Client: The target is GDP-mannose pyrophosphatase from Rhodospirillales: MPSDDPLRDRDLPPPPGGWETLARREVMKEPYLHISAETVRTGQGKVLDTWWILHFPDWVMVVPVTEAGELVLLRQWRQGVRAVSLEVPGGTLEEGETDPLATGARELLEETGYEAAELRSLGFLWPDPSRNANRCHMVLALGCRKVAEPVLEPGESIESFTVPMAEAKAMLLRGDMMSTVQATTLMRGLAELGEL

The starting minibinder is: GKKEIRKVIEKFVKKKFYAALYAVLKFLKKYKSGELKGMSEEEMVEDFREEFEENVTDPKEKKEAKELVEEFIEAFKEFLKEER

In silico complex, binder last:
Amino acid sequence: MPSDDPLRDRDLPPPPGGWETLARREVMKEPYLHISAETVRTGQGKVLDTWWILHFPDWVMVVPVTEAGELVLLRQWRQGVRAVSLEVPGGTLEEGETDPLATGARELLEETGYEAAELRSLGFLWPDPSRNANRCHMVLALGCRKVAEPVLEPGESIESFTVPMAEAKAMLLRGDMMSTVQATTLMRGLAELGEL
Amino acid sequence: GKKEIRKVIEKFVKKKFYAALYAVLKFLKKYKSGELKGMSEEEMVEDFREEFEENVTDPKEKKEAKELVEEFIEAFKEFLKEER
Repeated sequence: MPSDDPLRDRDLPPPPGGWETLARREVMKEPYLHISAETVRTGQGKVLDTWWILHFPDWVMVVPVTEAGELVLLRQWRQGVRAVSLEVPGGTLEEGETDPLATGARELLEETGYEAAELRSLGFLWPDPSRNANRCHMVLALGCRKVAEPVLEPGESIESFTVPMAEAKAMLLRGDMMSTVQATTLMRGLAELGEL
Repeated sequence: GKKEIRKVIEKFVKKKFYAALYAVLKFLKKYKSGELKGMSEEEMVEDFREEFEENVTDPKEKKEAKELVEEFIEAFKEFLKEER
């Protein structure tokens, strides 16, 4: 095993082994809500009767950098917290889409009207790996310029704007972004650019 | 179905036909919002072709995107049959 894991060489107990799925049932499967329950044997041998797994499509989030070196951000109403959220553009990897870079470009154009000259993967993370099976793919979009008006659904409350990179960094570091996945995406983008 | 439409959308992005992609996205938004309700398949296709002509002004993109545009139209027609 590689020794570059920062916790590997510490005086810690060995990690527990993998869990075994003994049974699974579908609890709810609707167009926007898919929940299963598993009976599992933990790595320590305990049988847990119900372990909830939430199934979302994978997410794609984009850090868009304009030709002028500014960042394109969004203000969006989020009904779950009943507040306006500071965000990066993004959406879901929909059925039939297989390339997160292509999905990122599509979402960027839809939500902001910007096209990118270059797209780079920033990898992915799992938003909540204990219960959520989906990945969040993260994309850096470079040389962005506005070429169209956004293509928004009626009633969507999405507003895009640009900020200087130093201001975006300050917003990030003081906690203005309410979502851990959104903030992490912006952090990876800034780090890739040498700005963090 | 929706899967095939999304595959064609990926091709527009990979070929950097962004004005054509924008026309596709606007057309699909009209369909989803109900603005095309009551139209025949042929009327919907003509509405899309008009959207394409209005948004794709670069002659090079217009010429080069034609084959992929027809691929989108066929995918959309097939999607309509599946919805019925």

Consultant: Every structure and outcome here is computed, so the effects on binding are predictions rather than laboratory measurements.

Client: Take Tyr18Ile with Leu21Asn, in the binder's second helix. Tyr18 rests against target Glu115, and Leu21 against target Leu109.

Consultant: The pair is predicted to impair binding severely, leaving no reliable pose. Polar asparagine probably suits Leu109 poorly, but either substitution could be responsible.

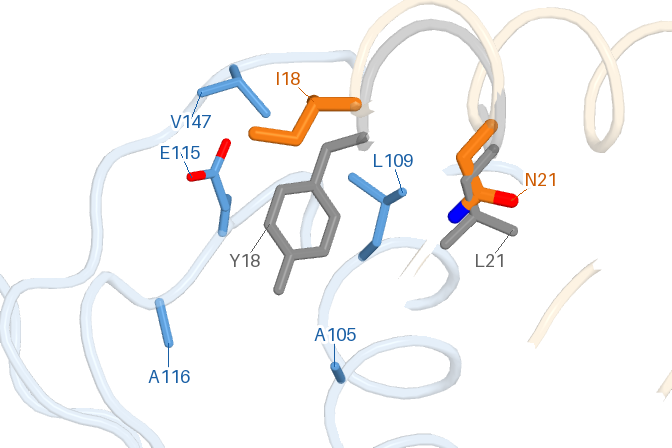
Tyr18Ile and Leu21Asn near target Leu109 and Glu115, with old side chains gray, new ones orange and target residues blue. The close-ups each come from a single predicted structure, whose polar contacts are dashed; the text follows the consensus of the predictions, so the two can differ.

Client: What about Ile9Phe? Ile9, in the first helix, touches target Arg106.

Consultant: This is predicted to improve binding, and the mutant becomes the working design. Phe9 still meets Arg106, where an aromatic face may suit the flat, charged guanidinium group. Binder Arg6 also escapes that like charge and hydrogen-bonds to the backbone of target Glu95.

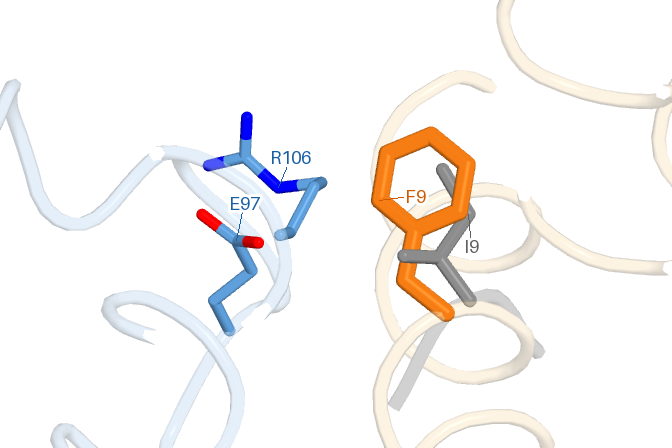
Ile9Phe beside target Glu97 and Arg106.

Client: Consider Lys3Glu, Glu10Gln, Tyr22Gln and Lys29Phe. Lys3 pairs with target Glu95, and Glu10 hydrogen-bonds to target Thr98 and Asp99. Tyr22 and Lys29 both touch target Val151 and bond to nearby backbone.

Consultant: Together they are predicted to impair binding greatly, and no pose is trustworthy. Charge reversal beside Glu95 and loss of the tyrosine ring are plausible causes, though neither is isolated.

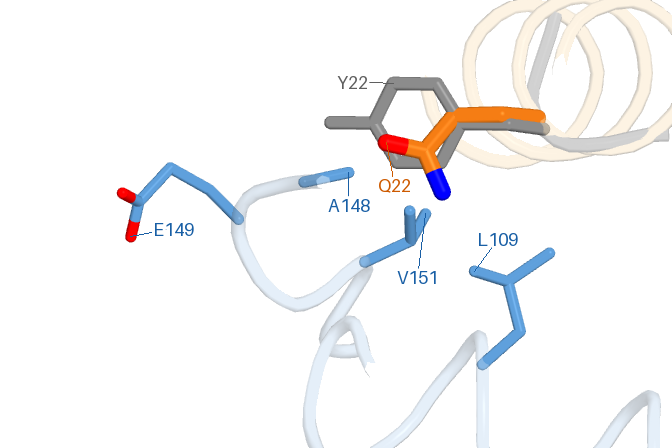
Tyr22Gln, laid onto the earlier design's pose, near target Leu109, Glu149 and Val151.

Client: And Glu10Leu with Leu25Pro? Glu10 bonds to the target's Thr98 and Asp99 backbone, while Leu25 lies against target Arg106 and Glu110.

Consultant: The mutant is predicted to impair binding heavily, with no dependable placement. Leucine's side chain cannot accept hydrogen bonds, and proline tends to break helices, so either could explain it.

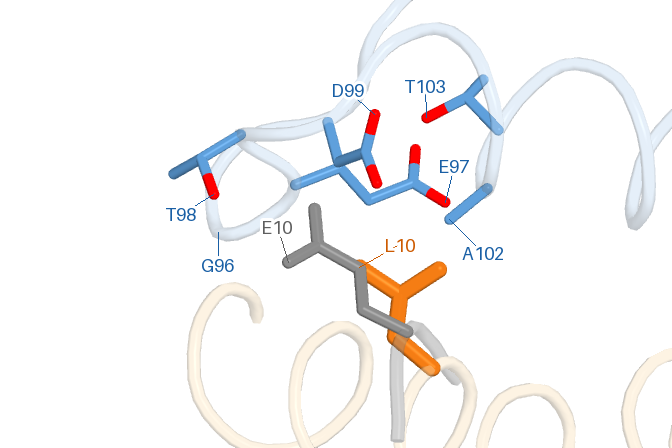
Glu10Leu, laid onto the earlier design's pose, near target Thr98 and Asp99.

Client: Suppose we combine Arg6Tyr, Lys7Gln, Glu10Asp and Val13Ala. On the target, Arg6 forms a salt bridge with Glu94, Lys7 grazes Gly96, Glu10 bonds to Thr98 and Asp99, and Val13 touches Ala102 and Ala105.

Consultant: Predicted binding is essentially unchanged, so the working design stays. Tyr6 lies along the target's Glu94 loop without the salt bridge. Asp10 keeps the bonds to Thr98 but loses Asp99 and sits near the like charge of target Glu97. Gains and losses may cancel.

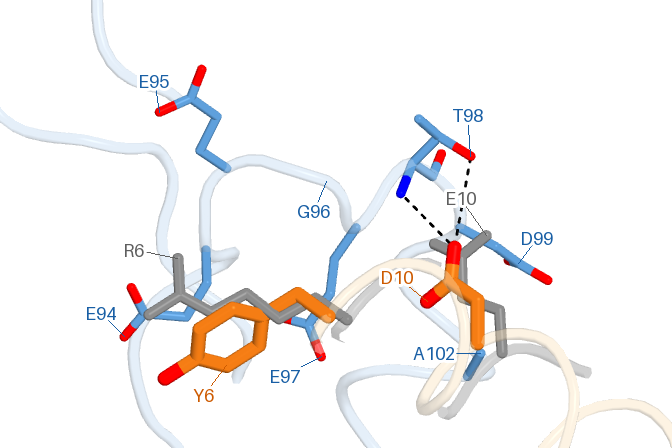
Glu10Asp and Arg6Tyr along the target stretch from Glu94 to Asp99.

Client: How does Leu21Ile fare alone? Leu21 contacts target Leu109.

Consultant: It is predicted to impair binding drastically, and a credible pose is lost. Both residues are hydrophobic and equal in size, so shape is the likely issue: isoleucine branches next to the backbone, which may crowd this spot.

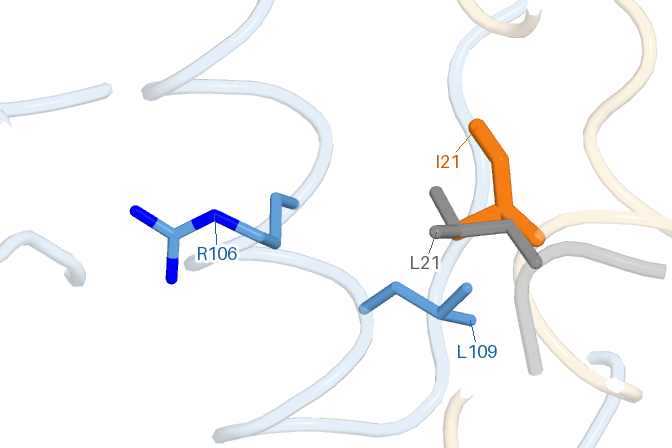
Leu21Ile near target Arg106 and Leu109.

Client: What of Leu25Phe with Lys29Glu? Leu25 meets target Arg106 and Glu110; Lys29 touches target Val151 and bonds to the Leu152 backbone.

Consultant: These are predicted to impair binding sharply, with no convincing complex. The ring may be too bulky, or the new glutamate may be repelled by target Glu153.

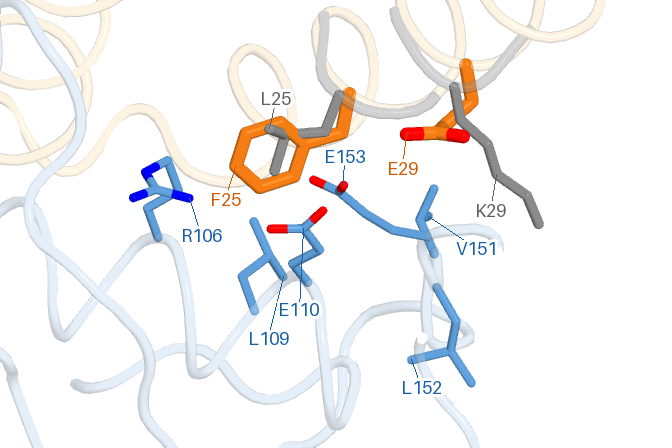
Leu25Phe and Lys29Glu near target Glu110, Val151 and Glu153.

Client: Take Phe9Gln, Lys16Arg, Leu25Ile and Lys29Asn. On the target, Phe9 and Leu25 touch Arg106, while Lys16, in the binder's loop, bonds to the Ala117 backbone and Lys29 to that of Leu152.

Consultant: Little changes in predicted binding, and none is kept. Gln9 still meets Arg106, Arg16 preserves the Ala117 bond, and Ile25 shifts onto target Leu109 and Val151. Asn29 loses the Leu152 bond, which suggests that bond is dispensable.

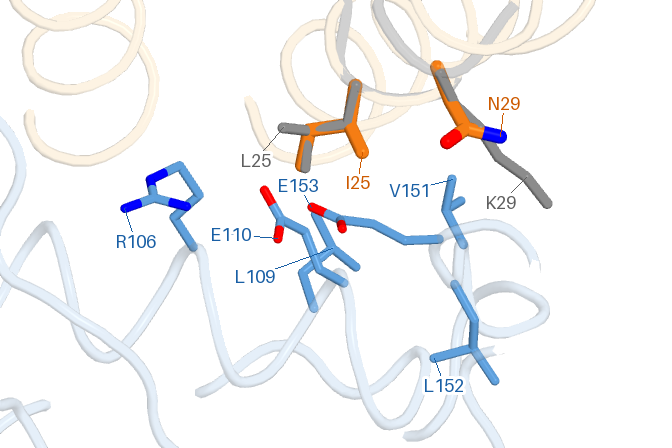
Leu25Ile and Lys29Asn near target Leu109, Glu110 and Val151.

Client: What about Arg6Tyr with Glu53Asp? Arg6 bonds to target Glu94 and Glu95, whereas Glu53, in the third helix, has no stable target contact.

Consultant: The pair is predicted to improve binding, and both enter the working design. Tyr6 gives up those bonds but lies against target Glu94, Gly96, Glu97 and now Arg106. A neutral ring may suit this mixture of charges. Asp53 stays off the interface, making tyrosine the likelier contributor, although it is not isolated.

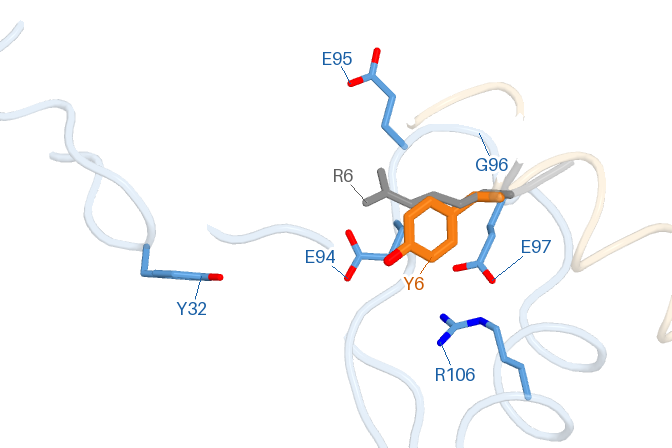
Arg6Tyr among target Glu94, Gly96, Glu97 and Arg106.

Client: Consider Lys7Gln, Val13Ala, Ala19Ser and Leu28Lys. Lys7 touches target Gly96, and Val13 target Ala102 and Ala105. Ala19 and Leu28 make no lasting target contact.

Consultant: This set is predicted to improve binding, and all of it is carried forward. Lys28 forms a salt bridge with target Glu110. Gln7 stays on Gly96, Ala13 keeps Ala102, and binder Tyr18 now reaches Ala105, while Ser19 makes no steady contact. The salt bridge is an attractive explanation, but the credit belongs to the group.

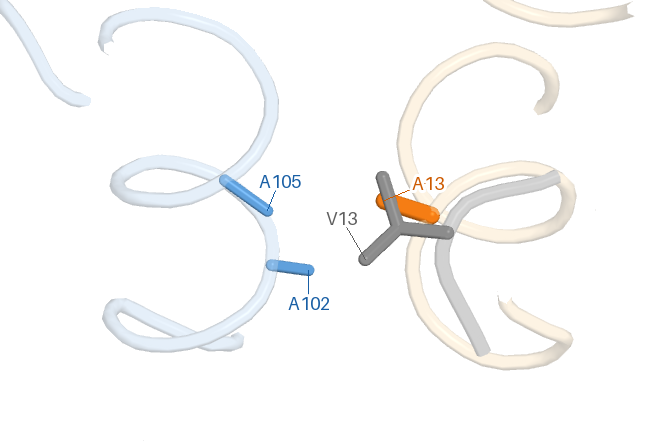
Val13Ala facing target Ala102 and Ala105.

Client: And Lys16Val? Lys16 hydrogen-bonds to the backbone of target Ala117.

Consultant: That substitution is predicted to impair binding strongly. Val16 has no persistent target contact. Since arginine kept the bond in a tolerated mutant, this position seems to need a long, positively charged hydrogen-bond donor.

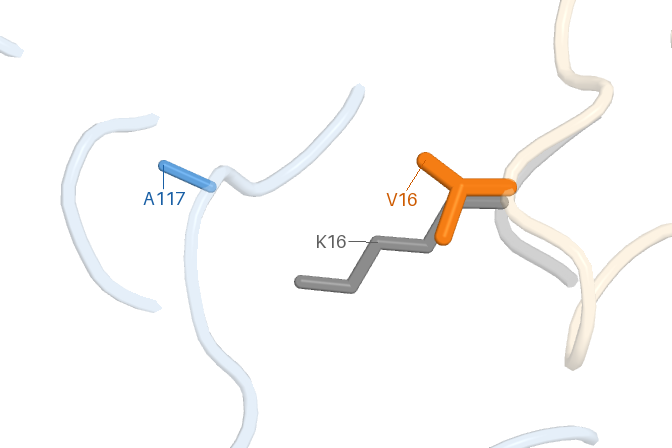
Lys16Val near target Ala117.

Client: What do Lys63Glu and Glu83Gln do? Both sit in the fourth helix, without steady target contacts.

Consultant: They leave predicted binding about level and are not adopted. Neither new residue engages the target, which probably explains the indifference.

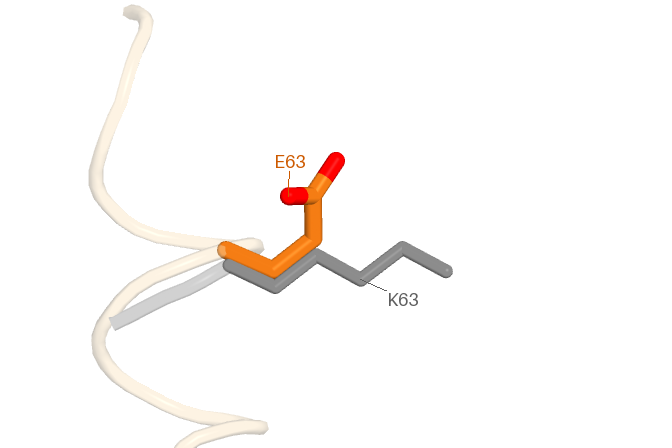
Lys63Glu, with no target residue close enough to be drawn.

Client: Take Tyr6Phe, Lys14Glu, Tyr18Asn and Lys26Arg. On the target, Tyr6 touches Glu94, Glu97 and Arg106, and Tyr18 touches Ala105 and Glu115. Lys14 brushes target Asp99 and Ala102, and Lys26 brushes Val151.

Consultant: The combination is predicted to impair binding badly, and its pose is uncertain. Losing the Tyr18 ring or placing an acid near Asp99 could be the cause, so this does not show that Tyr6 needs its hydroxyl.

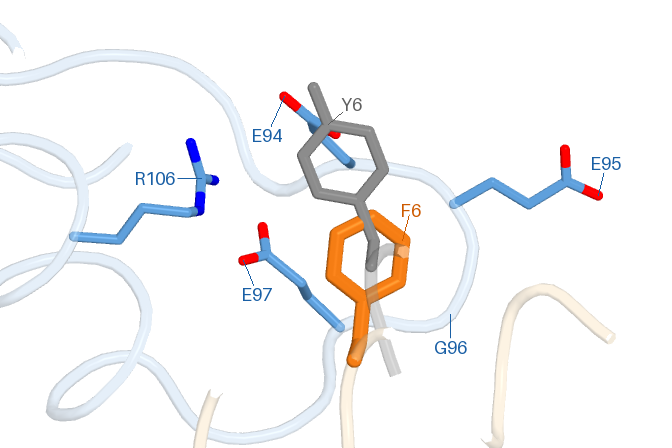
Tyr6Phe near target Glu94, Glu97 and Arg106.

Client: How about Leu21Met with Lys29Gly? Leu21 lies against target Arg106 and Leu109, and Lys29 against target Val151 and Leu152.

Consultant: Predicted binding holds roughly steady, so the working design stands. Met21 keeps both contacts, while Gly29 only skims Val151. Methionine, like leucine, is unbranched next to the backbone, which may be why it is tolerated where isoleucine is not.

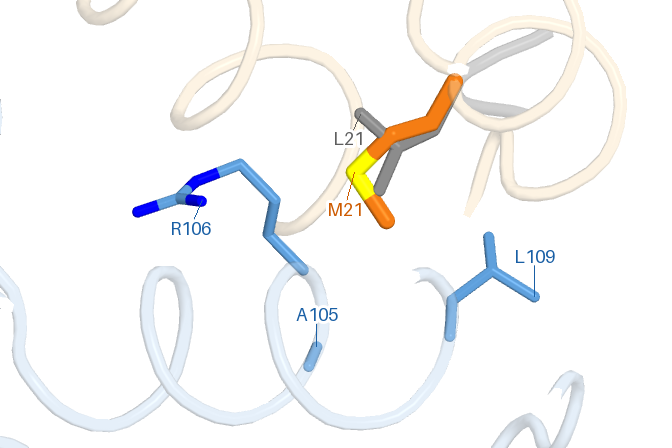
Leu21Met near target Ala105, Arg106 and Leu109.

Client: And Tyr6Ile, Gln7Gly, Lys28Gln and Lys29Gln? On the target, Tyr6 meets Glu94, Glu97 and Arg106, Gln7 touches Gly96, Lys28 pairs with Glu110, and Lys29 bonds to the Leu152 backbone.

Consultant: This mutant is predicted to impair binding substantially. Ile6 stays on the Glu94 loop but loses Arg106, Gly7 scarcely reaches Gly96, and Gln28 forfeits the salt bridge. Gln29 keeps its backbone bond, so the other substitutions are likelier causes.

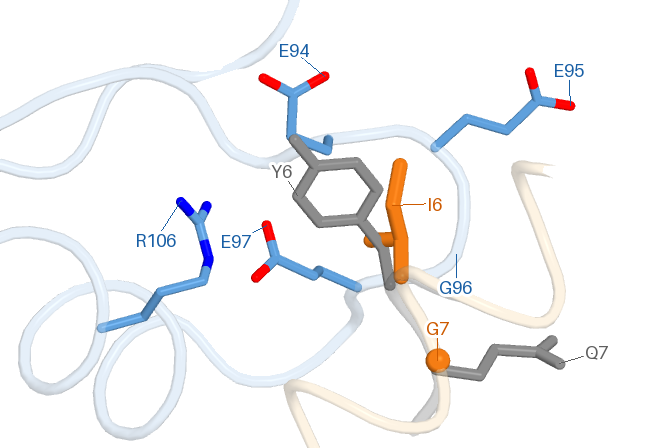
Tyr6Ile and Gln7Gly near target Glu94, Gly96 and Arg106.

Client: Which design is best overall?

Consultant: The working design, carrying Arg6Tyr, Lys7Gln, Ile9Phe, Val13Ala, Ala19Ser, Leu28Lys and Glu53Asp. It is predicted to bind far better than the start, with a confidently modelled interface: GKKEIYQVFEKFAKKKFYSALYAVLKFKKKYKSGELKGMSEEEMVEDFREEFDENVTDPKEKKEAKELVEEFIEAFKEFLKEER

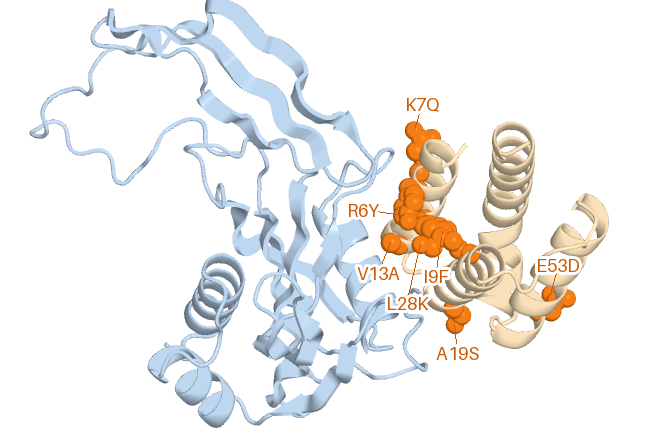
The whole final complex, with the target pale blue, the binder pale orange and side chains that differ from the start as orange spheres.

Client: What does this target want from a binder?

Consultant: The predictions favor an interface carried by the first two helices and their connecting loop. In the first helix, they favor aromatic rings at binder positions 6 and 9 against target Arg106, a carboxylate at 10 bonding to target Thr98, and a small residue at 13 facing target Ala102. Position 16 wants lysine or arginine to reach the target's Ala117 backbone.

In the second helix, they favor leucine or methionine at 21 against target Leu109, leucine or isoleucine at 25, and lysines at 28 and 32 for target Glu110 and Glu153. Tyr18 and Tyr22 are worth keeping, though neither is varied alone. Position 29 tolerates asparagine or glycine.

The clearest things to avoid are valine at 16 and isoleucine at 21. Proline or phenylalanine at 25, and new acids at 3, 14 or 29 near the target's own acidic residues, also look unfavorable, but that evidence comes only from combined substitutions.